Side-chain replacements in a nanobody designed against a YdhG-like protein

The target is a bacterial YdhG-like domain-containing protein: MKAFQSNAVHSVFNHYPERYKKLLLTLRALIFDVASKTEGVGSMTETLKWGQPSYLTLETGSGTTIRLDRFGDSHVAIFFHCQTTLVDTFRTLFPELNYSKNRAIVLDPKADLPTDELSICIEMSLTYKLRKKR

The starting binder is a nanobody, numbered sequentially along its chain: QLQLVESGGGLVQAGGSLRLSCTASGSTELMGWFRQGPGKEREFVAVINVDDGGTYYVDSVKGRFTISRDNAKNTLYLQMNSLKSEDTAVYYCAAAKSVSEGFLYWGKGTRVTVSS

Predicted complex (target, then binder):
Amino acid sequence: MKAFQSNAVHSVFNHYPERYKKLLLTLRALIFDVASKTEGVGSMTETLKWGQPSYLTLETGSGTTIRLDRFGDSHVAIFFHCQTTLVDTFRTLFPELNYSKNRAIVLDPKADLPTDELSICIEMSLTYKLRKKR
Amino acid sequence: QLQLVESGGGLVQAGGSLRLSCTASGSTELMGWFRQGPGKEREFVAVINVDDGGTYYVDSVKGRFTISRDNAKNTLYLQMNSLKSEDTAVYYCAAAKSVSEGFLYWGKGTRVTVSS
């Protein structure tokens, strides 16, 4: 597991109920894994924004912020920047996933994780500004 | 309205290569390849964003498949190298005129069979 970059983020993960914590840690690991395998992304910055674990490409400026949190009474969400075309593109590619407006993919902790699809969505987010520069 | 015409499928031995083509009759913002293997649901393979040239692949084909587009000919390509038996499927070209409307346009599909 990738070491937490701040005690504040670590504390937030420790306080999630167990039914969400495993999925949220898995999503955290996936973000770091995709970043390490994707040219131009560089090192991730992990912090809190509005109390939510947040993942930024501050070193390179390559992408937009990803956030993780609980969602509703029984779900988890991965949040993307709402002023981008990201979630619209995700809906086109993966209409079977569950979305909230133009800002989130919503996941059931009890369902199988769509890892291949999520990896593509994360990659698009982490490289969003690299594609726009071209 | 928008028509997609695929070609390039066939029978190939494992380790071999094929190149699929898909010609679009009009403008698109997003084009991609999907495939449906025997007894499986259709799955995403690769996509290109026409406006910025960005390409994305399902993990199982990364490093082996390359999606590209010839803008002058409105033709999408999928170069498939190091083919495996698990790549056996009907491959479909898909297009969206805008990212907000979804993949509404689909080709008829071209069959790729990888024998051992």

All structures and binding outcomes described here are computed predictions, and none comes from an experiment.

The first candidate changes the binder's tyrosine 56 to lysine, and computed binding falls steeply. Tyr56 lies against the target's Glu123 and Met124 and hydrogen-bonds to its Arg131. Lysine could in principle pair with the glutamate, but it lacks the broad ring, and the model finds no reliable placement for the nanobody.

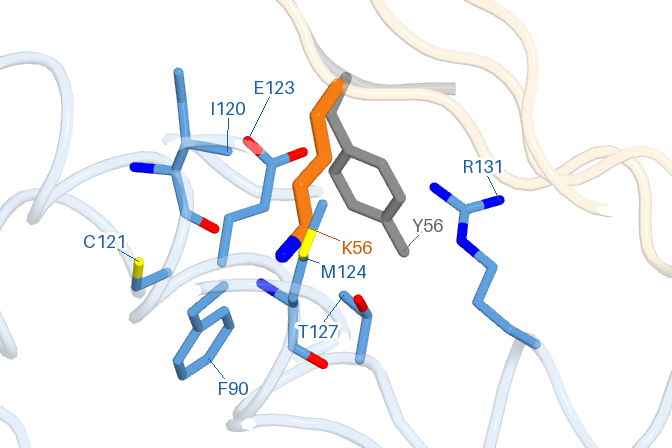
Tyrosine 56 to lysine, overlaid on the earlier pose, with the old side chain gray, the new one orange and target residues, including Glu123, Met124 and Arg131, blue. Each close-up shows one of several predicted models, with close polar atoms joined by dashes; the text counts only contacts that most of the models share.

Changing tyrosine 56 to isoleucine makes the nanobody far less likely to bind, by the model. No dependable complex emerges, which suggests that hydrophobic character alone cannot stand in for tyrosine against the target helix.

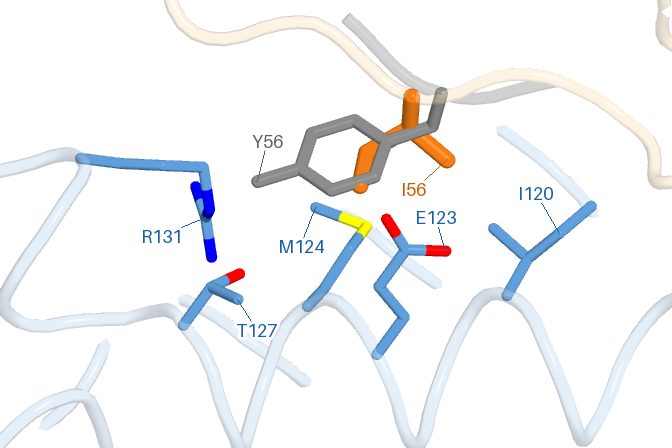
Tyrosine 56 to isoleucine, beside target Glu123, Met124 and Arg131.

With tyrosine 56 to valine, computed binding again drops sharply. The docking is uncertain, and this short, branched side chain probably cannot span the surface that the ring covers.

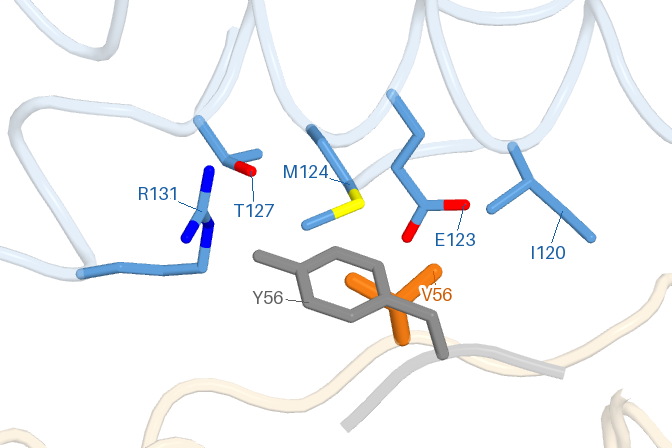
Tyrosine 56 to valine, near target Glu123, Met124 and Arg131.

The next candidate takes asparagine 49 to tyrosine, and computed binding rises greatly. Asn49 has no stable partner, whereas Tyr49 hydrogen-bonds to the target's Thr89 and rests against its Arg131. The larger side chain appears to bridge a gap, offering a flat face to the arginine and a hydroxyl to the threonine. Elsewhere, binder Val99 gains contact with Thr89, and binder Tyr56 loses its hydrogen bond to Arg131. This becomes the best design so far.

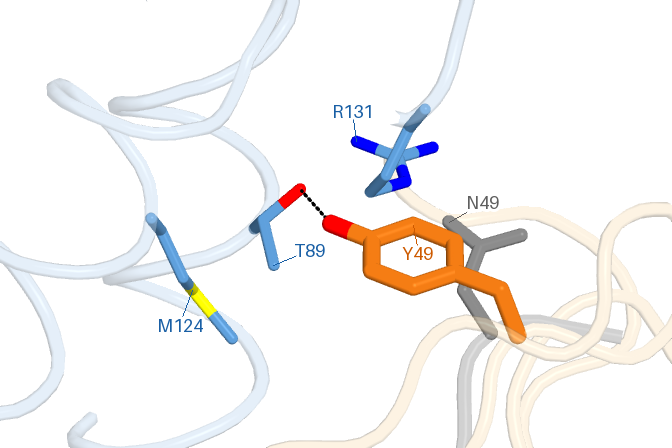
Asparagine 49 to tyrosine, with target Thr89, Met124 and Arg131.

On that background, aspartate 52 to glutamine sends computed binding far down. Asp52 forms a salt bridge with target Arg131, while the neutral glutamine only grazes that residue and the target's Arg134. Binder Tyr49 also loses its contact with Arg131, so the negative charge may both attract the arginine and hold it in position for the ring.

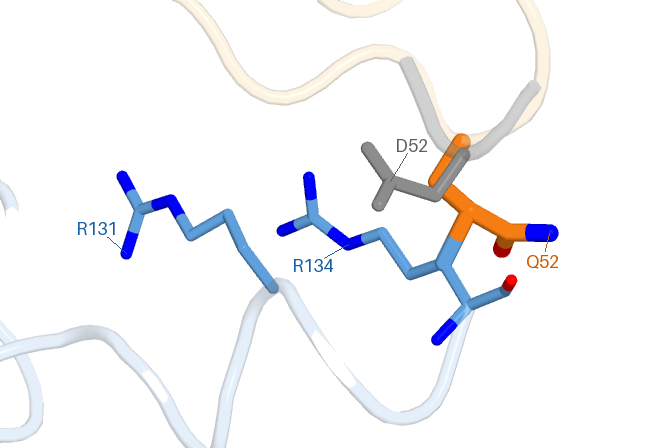
Aspartate 52 to glutamine, with target Arg131 and Arg134.

A candidate carrying tyrosine 49 to aspartate is much less likely to bind, according to the model. The ring that reaches target Thr89 and Arg131 is gone, and no trustworthy arrangement results. A short acidic side chain seems a poor substitute here, even with an arginine nearby.

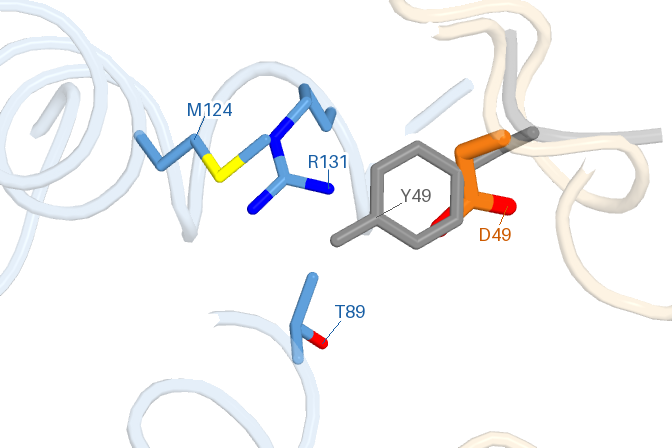
Tyrosine 49 to aspartate, with target Thr89, Met124 and Arg131.

When tyrosine 49 to aspartate is combined with threonine 55 to arginine, computed binding is also far below that of the best design so far. Neither new residue engages the target consistently, nor does the original Thr55. Binder Tyr56 recovers its hydrogen bond to target Arg131, but the loss of Tyr49 probably outweighs this.

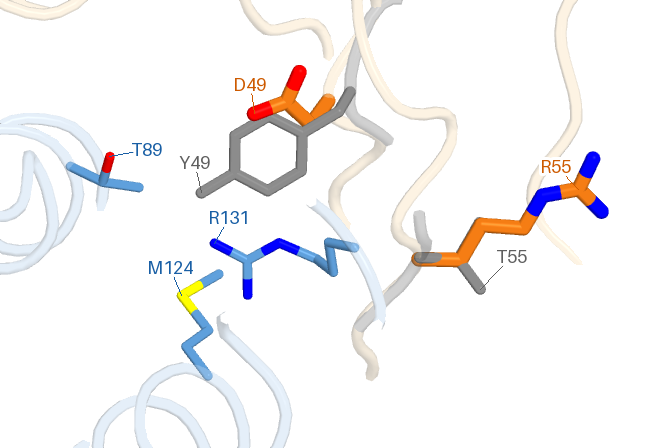
Tyrosine 49 to aspartate and threonine 55 to arginine, with target Thr89, Met124 and Arg131.

Pairing tyrosine 56 to lysine with phenylalanine 103 to arginine lowers computed binding severely. In the best design so far, Tyr56 touches target Glu123, Met124 and Arg131 and hydrogen-bonds to Thr127, while Phe103 covers target Thr92 and Leu93. The variant cannot be placed with confidence. Lys56 could account for this, given its earlier effect, so the pair says little about the arginine.

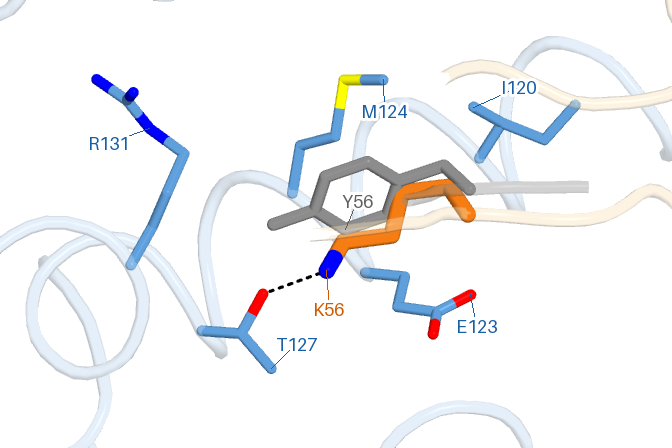
Tyrosine 56 to lysine, with target Glu123, Met124, Thr127 and Arg131.

Tyrosine 56 to valine is then tried with Tyr49 present, and computed binding goes down heavily. Again there is no convincing complex, so the tyrosine at 49 apparently cannot compensate for the packing and hydrogen bond given up at 56.

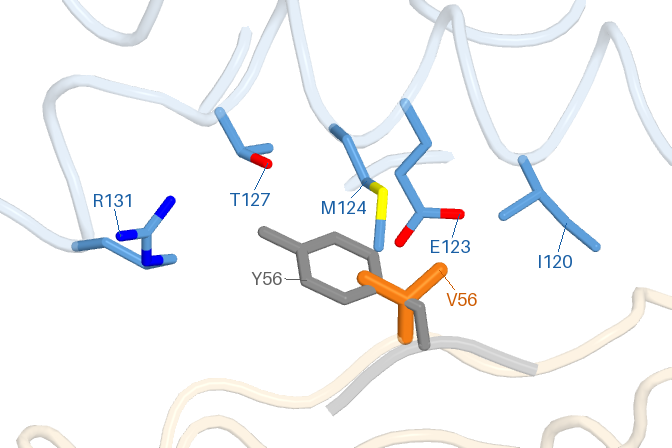
Tyrosine 56 to valine, with target Glu123, Met124, Thr127 and Arg131.

Changing leucine 30 to histidine leaves the nanobody far less likely to bind in the model. Leu30 only brushes target Thr89, Thr92 and Leu93, yet the variant has no well-defined docking. Such light contacts do not explain so large a loss.

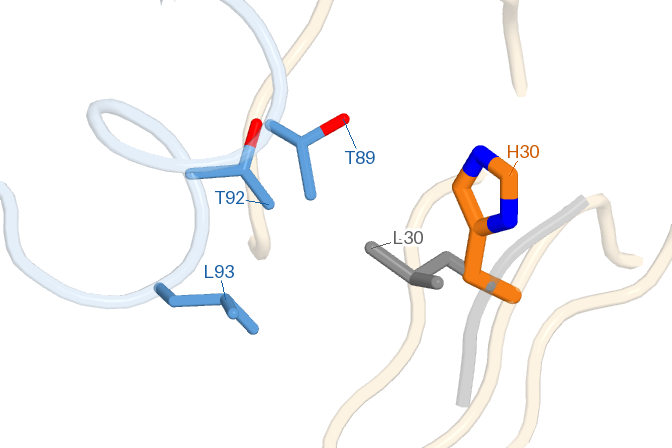
Leucine 30 to histidine, overlaid on the earlier pose, near target Thr89, Thr92 and Leu93.

For tyrosine 49 to glutamine, computed binding goes down, though less than with aspartate. Gln49 lies against target Arg131 and hydrogen-bonds to it, as binder Tyr56 now does too, but the bond to target Thr89 is lost. Glutamine seems long enough to do part of the job, without matching the reach or surface of tyrosine.

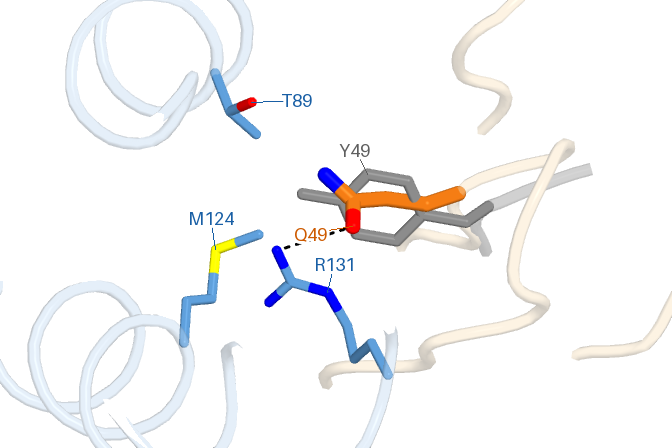
Tyrosine 49 to glutamine, with target Thr89, Met124 and Arg131.

Tyrosine 56 to glutamine brings a large fall in computed binding. The model cannot settle on a complex, which suggests that a flexible hydrogen-bonding side chain is no substitute for the ring lying across target Glu123, Met124 and Arg131.

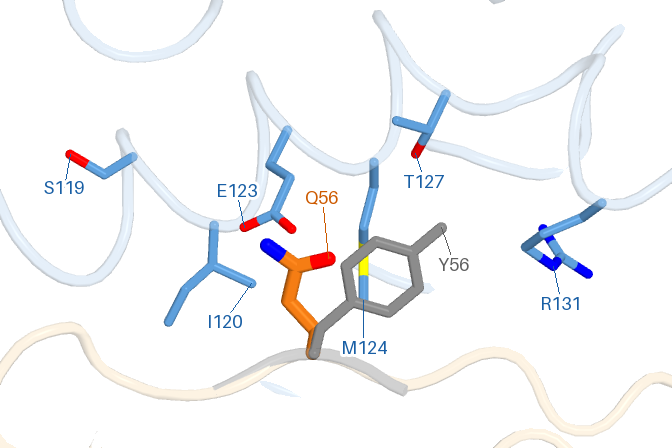
Tyrosine 56 to glutamine, overlaid on the earlier pose, with target Glu123, Met124, Thr127 and Arg131.

The following candidate joins aspartate 51 to glutamate with serine 100 to arginine, and computed binding goes up. Position 51 has no lasting contact in either form. Ser100 has none either, but Arg100 extends to target Asp88 and forms a salt bridge, while binder Val99 loses contact with target Asp88 and Thr89. The new charge pair is a plausible cause, although neither replacement is tested alone. Both are carried forward.

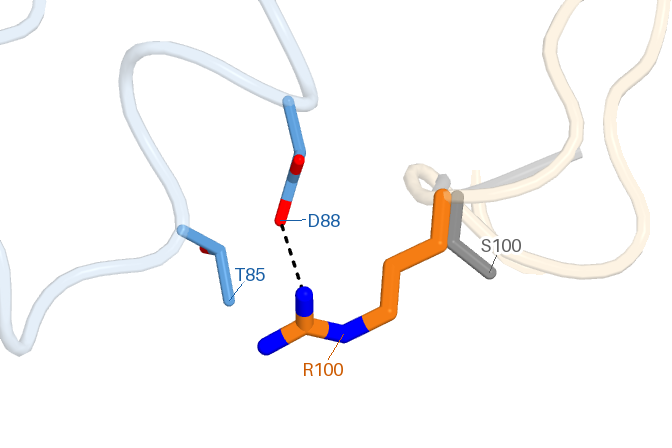
Serine 100 to arginine, with target Thr85 and Asp88.

Adding phenylalanine 103 to arginine makes the nanobody more likely to bind, by the model. Phe103 rests on target Thr92 and Leu93, whereas Arg103 only skims Thr92. Binder Val99 regains target Asp88 and Thr89, and binder Leu104 meets Thr92, although binder Tyr49 loses its hydrogen bond to Thr89. The gain may therefore come from the surrounding loop settling differently. This is now the best design so far.

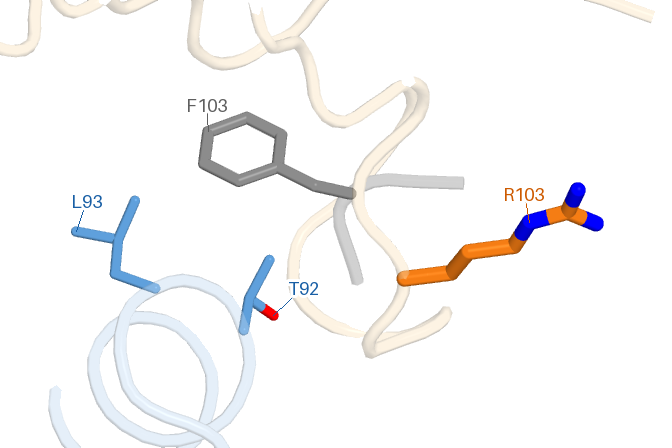
Phenylalanine 103 to arginine, with target Thr92 and Leu93.

Leucine 30 to isoleucine together with alanine 96 to leucine leaves computed binding essentially unchanged. Ile30 stays at the fringe near target Thr89, and Leu96 presses on target Thr92, which alanine hardly reaches. However, binder Phe44 loses target Leu93, and binder Val99 loses its backbone hydrogen bond to Thr92. The gains and losses may cancel, and neither replacement is kept.

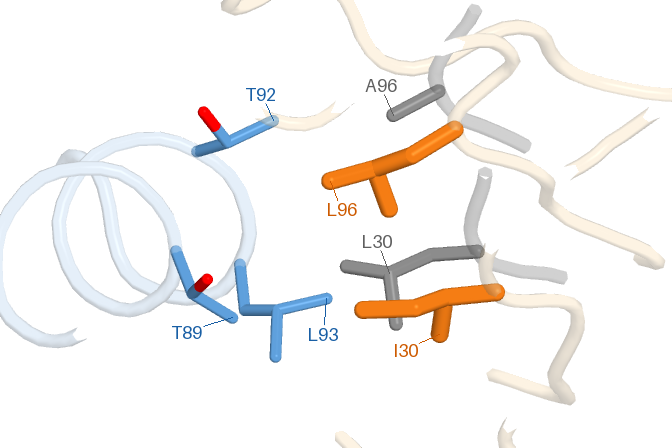
Alanine 96 to leucine and leucine 30 to isoleucine, with target Thr89, Thr92 and Leu93.

With glycine 54 to proline, the nanobody is about as likely to bind as before, by the model. Gly54 has no regular partner, while Pro54 lies against target Arg131. Binder Tyr56 gives up its own contact with that arginine, and binder Phe44 loses target Leu93, so the proline seems merely to trade contacts. It is not carried forward.

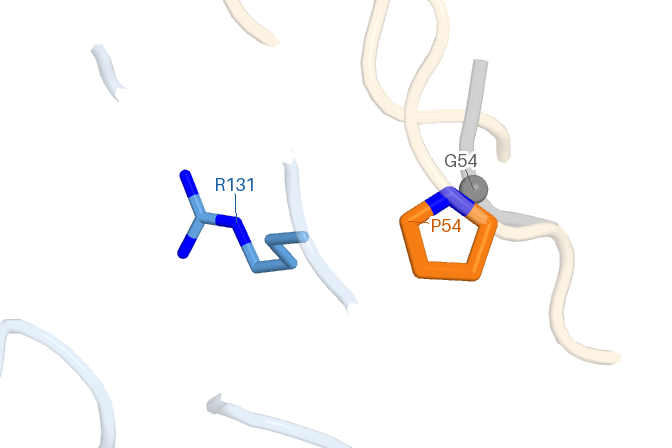
Glycine 54 to proline, with target Arg131.

Combining glycine 54 to asparagine with tyrosine 56 to alanine drives computed binding far down. Asn54 hydrogen-bonds to the backbone of target Thr127 and Leu130, binder Phe34 reaches target Leu93, and binder Asp59 no longer sits near the like charge of target Asp116. Yet Ala56 scarcely reaches target Ile120, Glu123 and Met124, and the missing ring probably outweighs those gains.

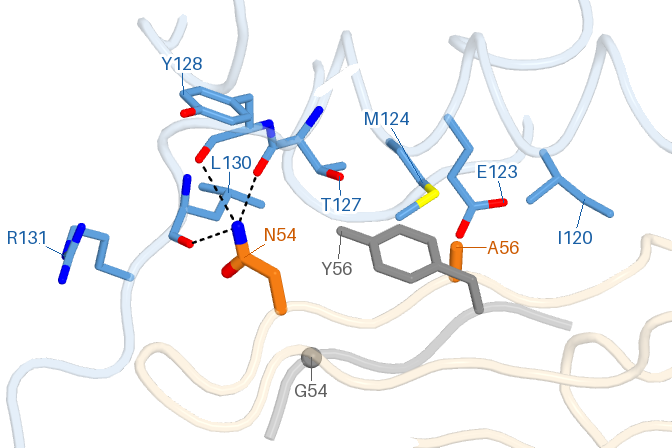
Tyrosine 56 to alanine and glycine 54 to asparagine, with target Glu123, Met124, Thr127, Leu130 and Arg131.

The best design overall carries Tyr49, Glu51, Arg100 and Arg103. Its interface is confidently predicted, and its computed binding is far above that of the start. Its sequence is: QLQLVESGGGLVQAGGSLRLSCTASGSTELMGWFRQGPGKEREFVAVIYVEDGGTYYVDSVKGRFTISRDNAKNTLYLQMNSLKSEDTAVYYCAAAKSVREGRLYWGKGTRVTVSS

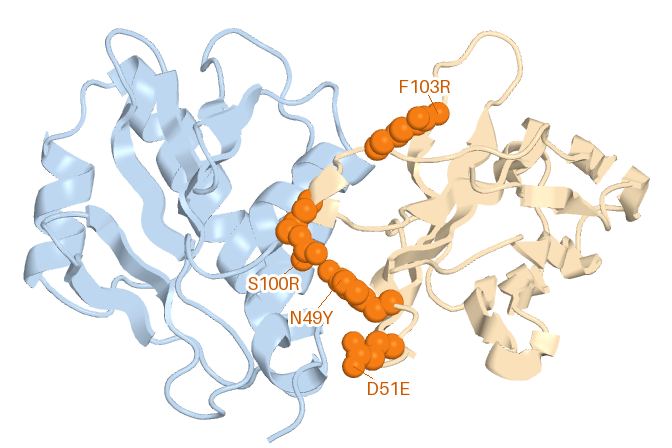
The final complex, with the target pale blue, the binder pale orange and the side chains that differ from the start as orange spheres.

The predictions favor a binder that surrounds the target's Arg131 with two tyrosines and an acid. Binder Tyr56, which also meets target Glu123, Met124 and Thr127, tolerates none of the non-aromatic replacements tried. Tyrosine at 49 outperforms asparagine, aspartate and glutamine, and Asp52 supplies the salt bridge. Binder Phe44 covers target Leu93, Phe94 and Ile120, and binder Lys62 pairs with target Glu123, though neither is varied.

Along the target helix from Thr85 to Leu93, binder Val99 and Leu104 provide the packing, and the model prefers arginine to phenylalanine at binder position 103. Arg100 is favored in combination with Glu51, although its salt bridge is not among the final design's steady contacts. The changes to avoid, by these predictions, are removing either tyrosine ring, neutralizing Asp52 and placing histidine at position 30.